Interviewer: A glutamate on a helix of our target, a DUF3775 domain-containing protein from Paracoccaceae, meets both a tyrosine and an arginine of the starting nanobody.

The target sequence is: MPEIHPDIVAQVILLAREAEDSGSSTARAELSAFIAGLTEDDALALVAIAWIGRESFAPEEWDEALSTARDEARSPTESYLAGLPQLAGYLEDGLEALGISAGEAEEDLM

The nanobody starts as: QVQLQESGGGLVQAGGSLRLSCAASGNISSINYMGWYRQAPGKEREFVAAITSDGTPYYADSVKGRFTISRDNAKNTVYLQMNSLKPEDTAVYYCASNPRLYWGQGTQVTVSS

The predicted pose of the binder on its target:
């Protein structure tokens, strides 16, 4: 199960949604800055959650998704994640698949 | 749990400079991001600049080359050096952390032509 705080994931979802809705490079810079400020472990957890959300891994394969994210990193995680056009949806779906309430966490940040 | 205090705003002529400061206190171990946003009357708040704990800066396109963000980790303070100011930079500038969870009260910057 992920150790990243749901509030961090919720903040990334909100920033990703804003970048996707606006299409602006400024919104994408904000998203990238936030992810770049995370610990390596939190950033890799975001990758694993997103991969579960897009169904590249089952939620039962959490440890494998996380180790794959670590082993196959080739570029900065913030660049990879900010480049996913459906990042917000992937993260929301990943949290749901893992049994974590994304809606409540996002509401707390509004 | 985190308190942010901005300072350094004011009135300046176009082409001038200002330096904003944001000091953080409280549960500062939870801070992974500090940045600046601004809001002009009748407009939505917009991202200006941010800096990570390792000192990597990020900027909105509209301020690149004119604004510089920097950080003093020992003081838990970030600075925004604003050069070549334009009337379009007129706004209330807010310091933020985590990036939309903790906010300062804002400092007014007014650039006259």
């Amino acid at each position: 199960m992920p150790e990243i705080h749901p509030d961090i994931v919720a903040q990334v979802i909100l920033l990703a949604r804003e970048a996707e809705d606006s299409g602006s490079s400024t919104a994408r810079a904000e998203l990238s800055a936030f992810i770049a400020g995370l610990t390596e472990d939190d950033a890799l957890a975001l990758v694993a959650i997103a991969w579960i959300g897009r169904e590249s891994f089952a939620p039962e394969e959490w440890d494998e998704a996380l180790s794959t994210a670590r082993d196959e990193a080739r570029s900065p995680t913030e660049s990879y994640l900010a480049g996913l056009p459906q990042l917000a949806g992937y993260l929301e779906d990943g949290l749901e698949a893992l049994g974590i309430s994304a809606g409540e966490a996002e509401e707390d940040l509004m | 749990q985190v308190q942010l205090q901005e300072s350094g705003g004011g009135l300046v002529q176009a082409g001038g400079s200002l330096r904003l400061s944001c000091a953080a206190s409280g549960n500062i171990s939870s801070i992974n991001y500090m940045g600046w946003y601004r809001q002009a009357p009748g407009k939505e708040r917009e991202f200006v600049a941010a800096i990570t704990s390792d000192g990597t800066p990020y900027y909105a396109d509209s301020v690149k080359g004119r604004f510089t963000i920097s950080r003093d980790n020992a003081k838990n303070t970030v600075y925004l050096q604003m050069n070549s100011l334009k009337p379009e930079d007129t706004a209330v500038y807010y310091c933020a952390s985590n990036p939309r969870l903790y906010w300062g009260q804002g400092t007014q910057v007014t650039v006259s032509s």

What surrounds that glutamate?

Designer: It is Glu30, numbering each chain sequentially rather than by an antibody scheme. It forms a hydrogen bond with binder Tyr37 and a salt bridge with binder Arg100. Nearby, target Ala29, Ala33, Phe34, Ala36 and Gly37 make a largely nonpolar surface. All the structures here come from a model, and every effect on binding is computed from them, not measured.

Interviewer: The first candidate is Ala50→Ile in CDR2, where the alanine grazes target Ala33. What happens?

Designer: It is predicted to bind far worse, and the model cannot place it reliably. Isoleucine may be too bulky this close to the helix. The starting design remains the parent, the best design so far.

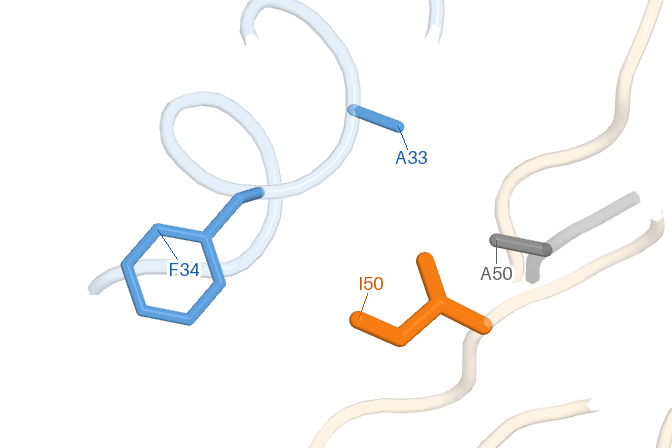
Ala50→Ile near target Ala33 and Phe34, with the old side chain gray, the new one orange and target residues blue. These views use one predicted model apiece and draw its polar contacts as dashes; the text goes by what most predictions agree on, which may be fewer bonds.

Interviewer: What about Ser53→Tyr, at a CDR2 position with no consistent target contact?

Designer: Predicted binding is essentially unchanged, so the parent stays. Tyrosine finds no lasting partner either, probably because the target is too far away.

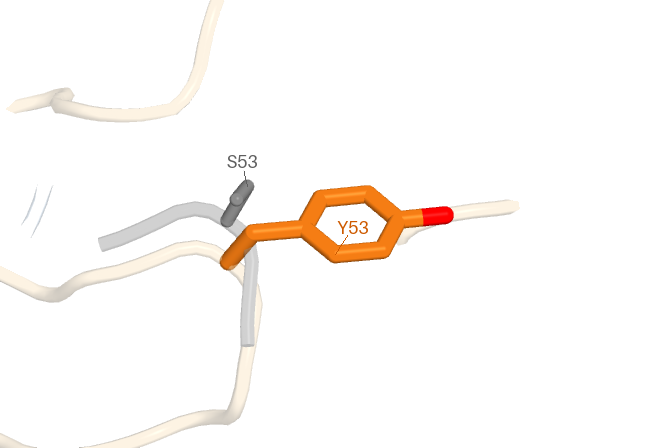
Ser53→Tyr, with no target residue near enough to draw.

Interviewer: In CDR3, Pro99 rests against target Phe34. How does Pro99→Ala fare?

Designer: The calculation has no real preference, and proline is kept. Alanine also lies against Phe34, suggesting that this contact does not need the proline ring.

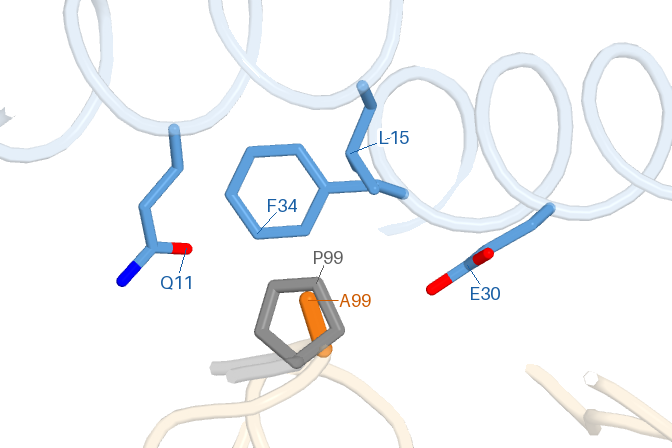
Pro99→Ala with target Gln11, Leu15, Glu30 and Phe34.

Interviewer: Tyr58 in CDR2 covers target Ser32, Ala33 and Ala36. What does Tyr58→Ser do?

Designer: It is strongly disfavored by the calculation, and no dependable pose emerges. Those small target residues likely offer a flat patch that a ring can cover and serine cannot.

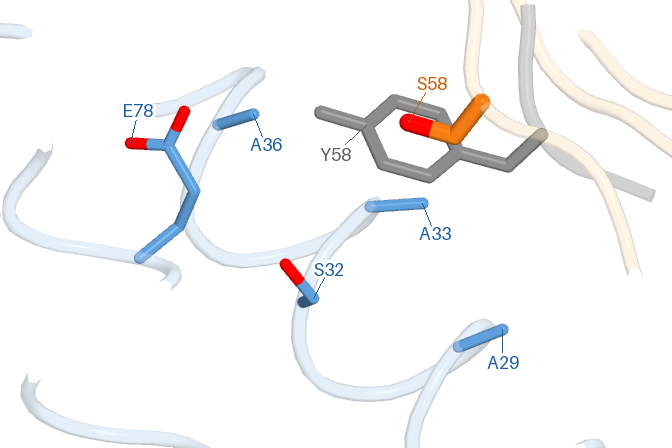
Tyr58→Ser with target Ala29, Ser32, Ala33, Ala36 and Glu78.

Interviewer: Binder Tyr33, in CDR1, touches target Ala33 and Phe34. And Tyr33→Leu?

Designer: That candidate is predicted to bind better and becomes the parent. Leucine keeps only the contact with target Ala33, and elsewhere binder Asp61 loses a backbone hydrogen bond to target Thr26. Those losses do not explain a gain, though the smaller side chain may fit more easily.

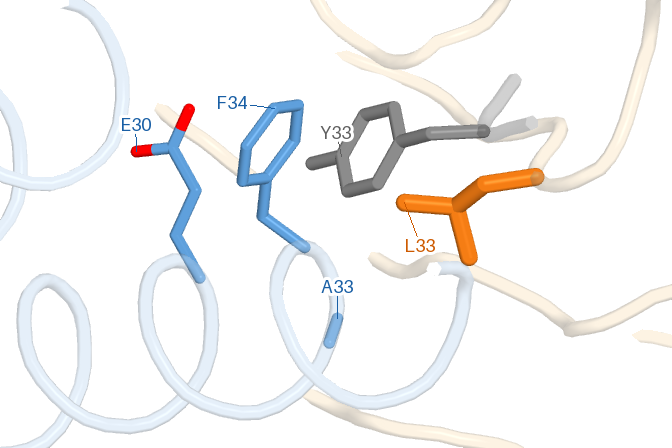
Tyr33→Leu beside target Glu30, Ala33 and Phe34.

Interviewer: With binder Leu33 on target Ala33 and binder Pro99 on target Phe34, what comes of Leu33→Tyr + Pro99→Asn?

Designer: The pair is computed to be highly unfavorable. Tyrosine again touches Ala33 and Phe34, and asparagine lies against Phe34. The returning bulk or a polar amide beside a nonpolar ring could be costly, but this candidate cannot separate them.

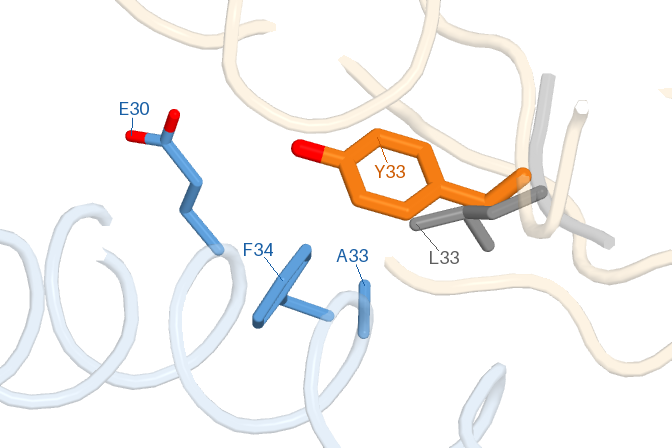
Leu33→Tyr, one substitution of the pair, with target Glu30, Ala33 and Phe34.

Interviewer: Suppose that leucine on target Ala33 changes alone, as Leu33→Trp?

Designer: By the model, it is much less likely to bind. Tryptophan reaches both Ala33 and Phe34, as tyrosine does, so touching more of the target is no guarantee of a gain. Large rings seem to suit this spot less well than leucine.

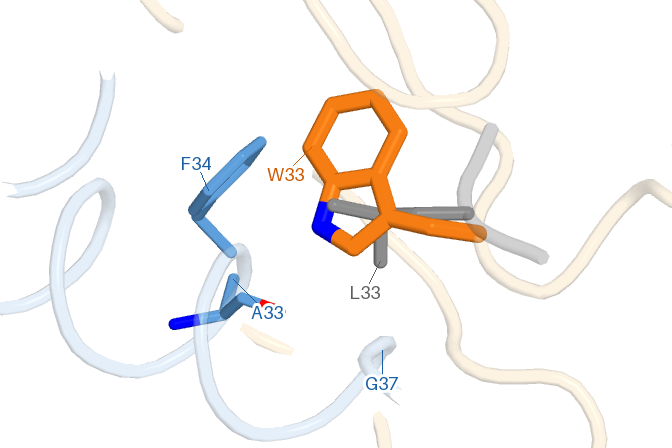
Leu33→Trp near target Ala33, Phe34 and Gly37.

Interviewer: In this parent, binder Tyr58 covers target Ser32, Ala33 and Ala36 and also hydrogen bonds to target Glu78. What about Tyr58→Pro?

Designer: Predicted binding is far worse, with no trustworthy placement. Proline removes the aromatic surface and restricts the backbone, which may also distort the strand.

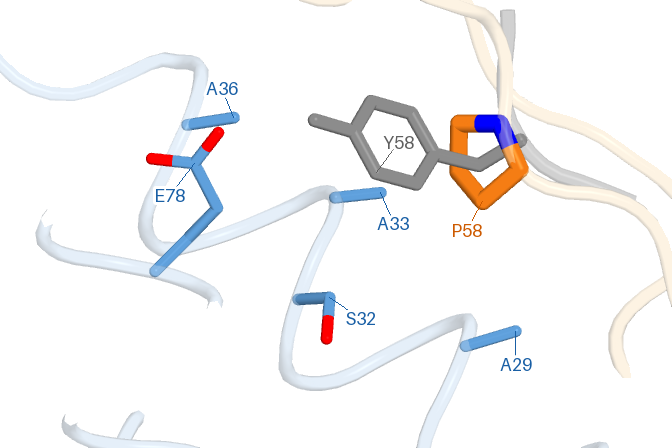
Tyr58→Pro laid onto the parent's pose, with target Ala29, Ser32, Ala33, Ala36 and Glu78.

Interviewer: Next is Tyr59→Phe + Pro99→Ala. The CDR2 tyrosine brushes target Ala29, and the proline sits on target Phe34.

Designer: Together they are favored by the calculation, and both join Leu33 in the new parent. Phenylalanine still brushes Ala29 and alanine still meets Phe34, so the contacts offer no explanation. Pro99→Ala alone is neutral in the starting design, but neither substitution is isolated in this background, so the credit belongs to the pair.

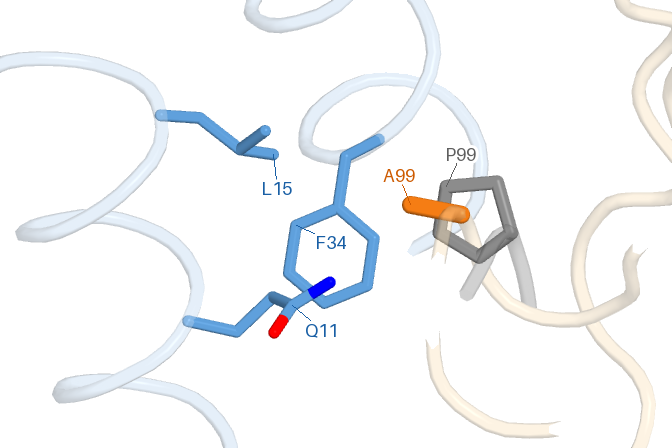
Pro99→Ala, one substitution of the pair, with target Gln11, Leu15 and Phe34.

Interviewer: Asn32 in CDR1 lies against target Gly37. How does Asn32→Tyr compare?

Designer: It is about as likely to bind, by the model, and asparagine stays. Tyrosine spreads over target Phe34, Gly37 and Leu38. Perhaps the cost of accommodating the ring cancels the added contact.

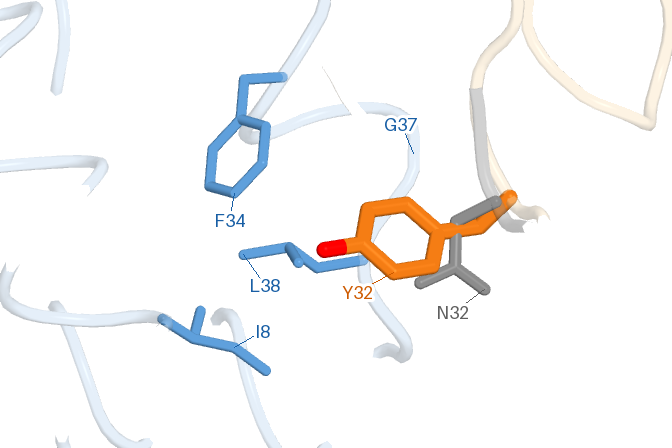
Asn32→Tyr with target Ile8, Phe34, Gly37 and Leu38.

Interviewer: What does Tyr58→Ile do, where the ring covers target Ser32, Ala33 and Ala36?

Designer: The calculation heavily disfavors it and leaves its pose uncertain. Being hydrophobic is apparently not enough here, since a branched side chain cannot supply a broad, flat face.

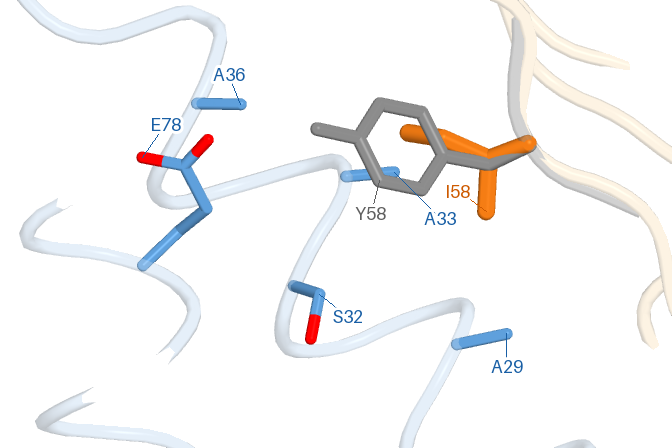
Tyr58→Ile laid onto the parent's pose, with target Ala29, Ser32, Ala33, Ala36 and Glu78.

Interviewer: Asn98 in CDR3 now makes only glancing contact with target Gln11 and Phe34. And Asn98→Asp?

Designer: It is predicted to bind much worse. The same faint contacts remain, so they do not account for it. One plausible cause is charge: the target is acidic, and the new carboxylate is just two positions from binder Arg100, which pairs with target glutamates.

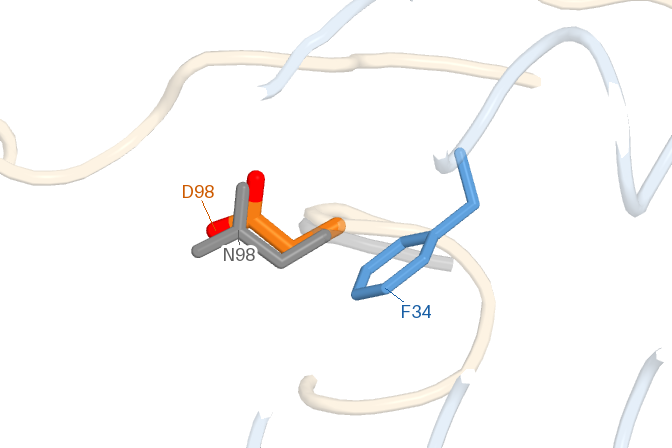
Asn98→Asp beside target Phe34.

Interviewer: What about Ala50→Ser, where the alanine just reaches target Ala33?

Designer: That is computed to be very unfavorable, although serine keeps the light contact. Its hydroxyl may be shielded from water without gaining a partner. Taken with isoleucine, this suggests that the position needs to be both small and nonpolar.

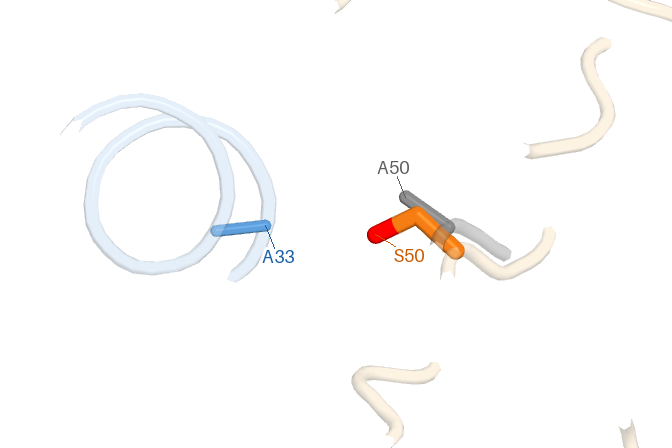
Ala50→Ser beside target Ala33.

Interviewer: Consider Tyr58→Leu + Ala99→Phe. The tyrosine spans target Ser32, Ala33 and Ala36, and the alanine meets target Phe34.

Designer: The model makes this candidate far less likely to bind and settles on no clear pose. Losing the ring at 58 is a reasonable suspect, but crowding at 99 could contribute too.

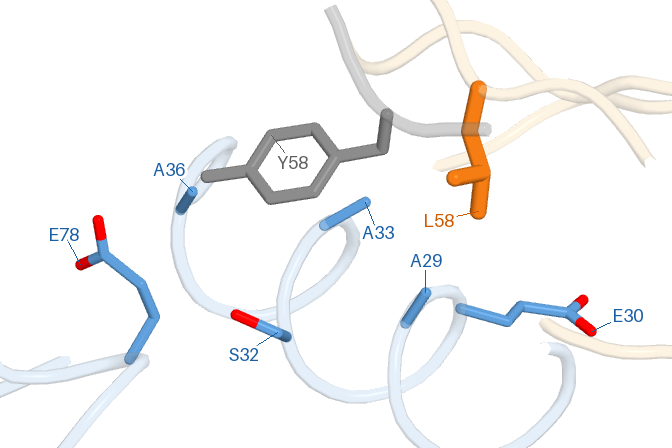
Tyr58→Leu, one substitution of the pair, with target Ala29, Glu30, Ser32, Ala33, Ala36 and Glu78.

Interviewer: How does Tyr58→Pro fare in the current parent, whose tyrosine covers those same three residues?

Designer: Again it is strongly disfavored by the calculation, with no reliable placement. The substitutions at 59 and 99 do not appear to make up for a missing ring or a constrained backbone.

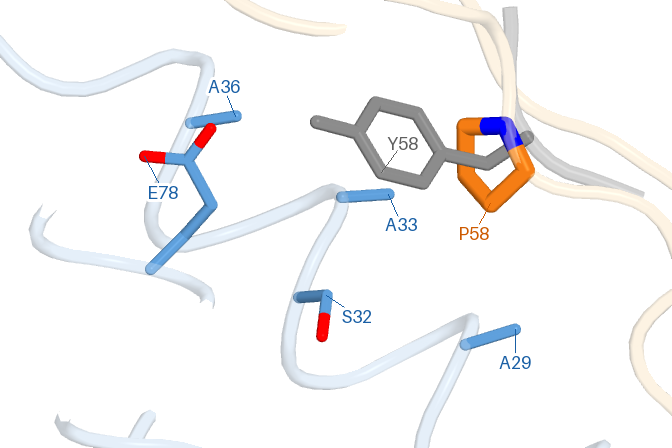
Tyr58→Pro laid onto the current parent's pose, with target Ala29, Ser32, Ala33, Ala36 and Glu78.

Interviewer: And Leu33→Tyr by itself, replacing the leucine on target Ala33?

Designer: It is predicted to bind far worse, even though tyrosine touches both Ala33 and Phe34. This time the loss belongs to one substitution, which strengthens the inference that a compact aliphatic side chain fits better here.

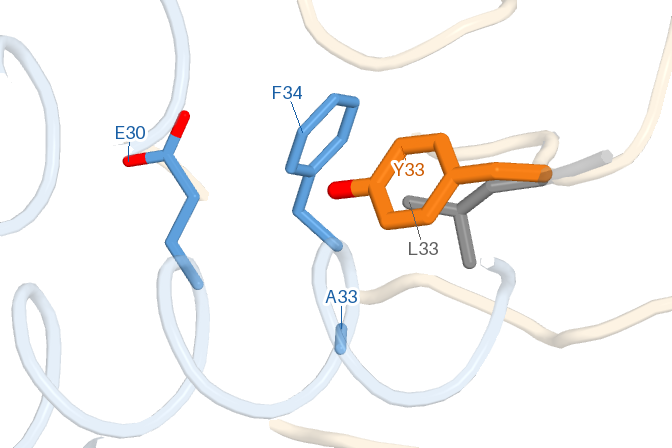
Leu33→Tyr with target Glu30, Ala33 and Phe34.

Interviewer: What about Tyr58→Phe, over target Ser32, Ala33 and Ala36?

Designer: It is more likely to bind, by the model, and becomes the parent. Phenylalanine keeps all three contacts, so the ring appears to be what matters. The tyrosine it replaces no longer has a steady hydrogen bond to target Glu78, and dropping the hydroxyl may spare the cost of stripping water from it.

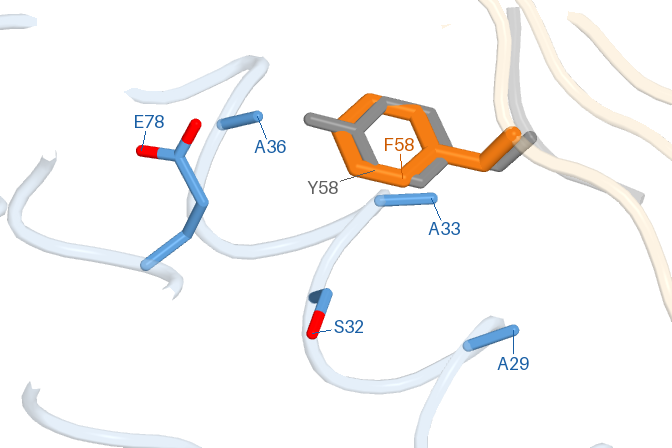
Tyr58→Phe with target Ala29, Ser32, Ala33, Ala36 and Glu78.

Interviewer: Which design comes out best overall?

Designer: The one carrying Tyr33→Leu + Tyr58→Phe + Tyr59→Phe + Pro99→Ala. It is predicted to bind far better than the start, and its interface is modelled with confidence.

Its sequence is: QVQLQESGGGLVQAGGSLRLSCAASGNISSINLMGWYRQAPGKEREFVAAITSDGTPFFADSVKGRFTISRDNAKNTVYLQMNSLKPEDTAVYYCASNARLYWGQGTQVTVSS

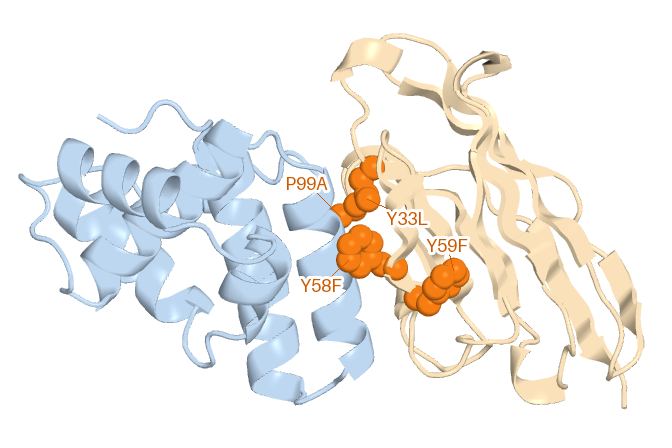
The whole final complex, with the target pale blue, the binder pale orange and the side chains that differ from the start as orange spheres.

Interviewer: So what does this target want from a binder?

Designer: The predictions favor close nonpolar packing on its helical face, alongside partners for its glutamates. Binder Arg100 forms salt bridges with target Glu18 and Glu30 and lies against Leu15 and Met110. From the framework, Tyr37 hydrogen bonds to target Glu30, and Asp61 to target Ser25. Binder Phe47 covers target Thr26, Ala29 and Glu30, while binder Ala60 and Thr52 meet target Thr26 and Ala36, respectively. No candidate varies these positions, so their importance is inferred from the structure alone.

Among the varied binder positions, the predictions favor an aromatic ring at 58, preferably phenylalanine, with leucine at 33 and alanine at 50, all gathered around target Ala33. Phe59 and Ala99 are favored as a pair, with the alanine against target Phe34. Asparagine suffices at 32, where it hydrogen bonds to the backbone of target Gly37. The predictions argue against losing the aromatic ring at 58, putting a large ring at 33, adding bulk or polarity at 50, or bringing a negative charge to 98.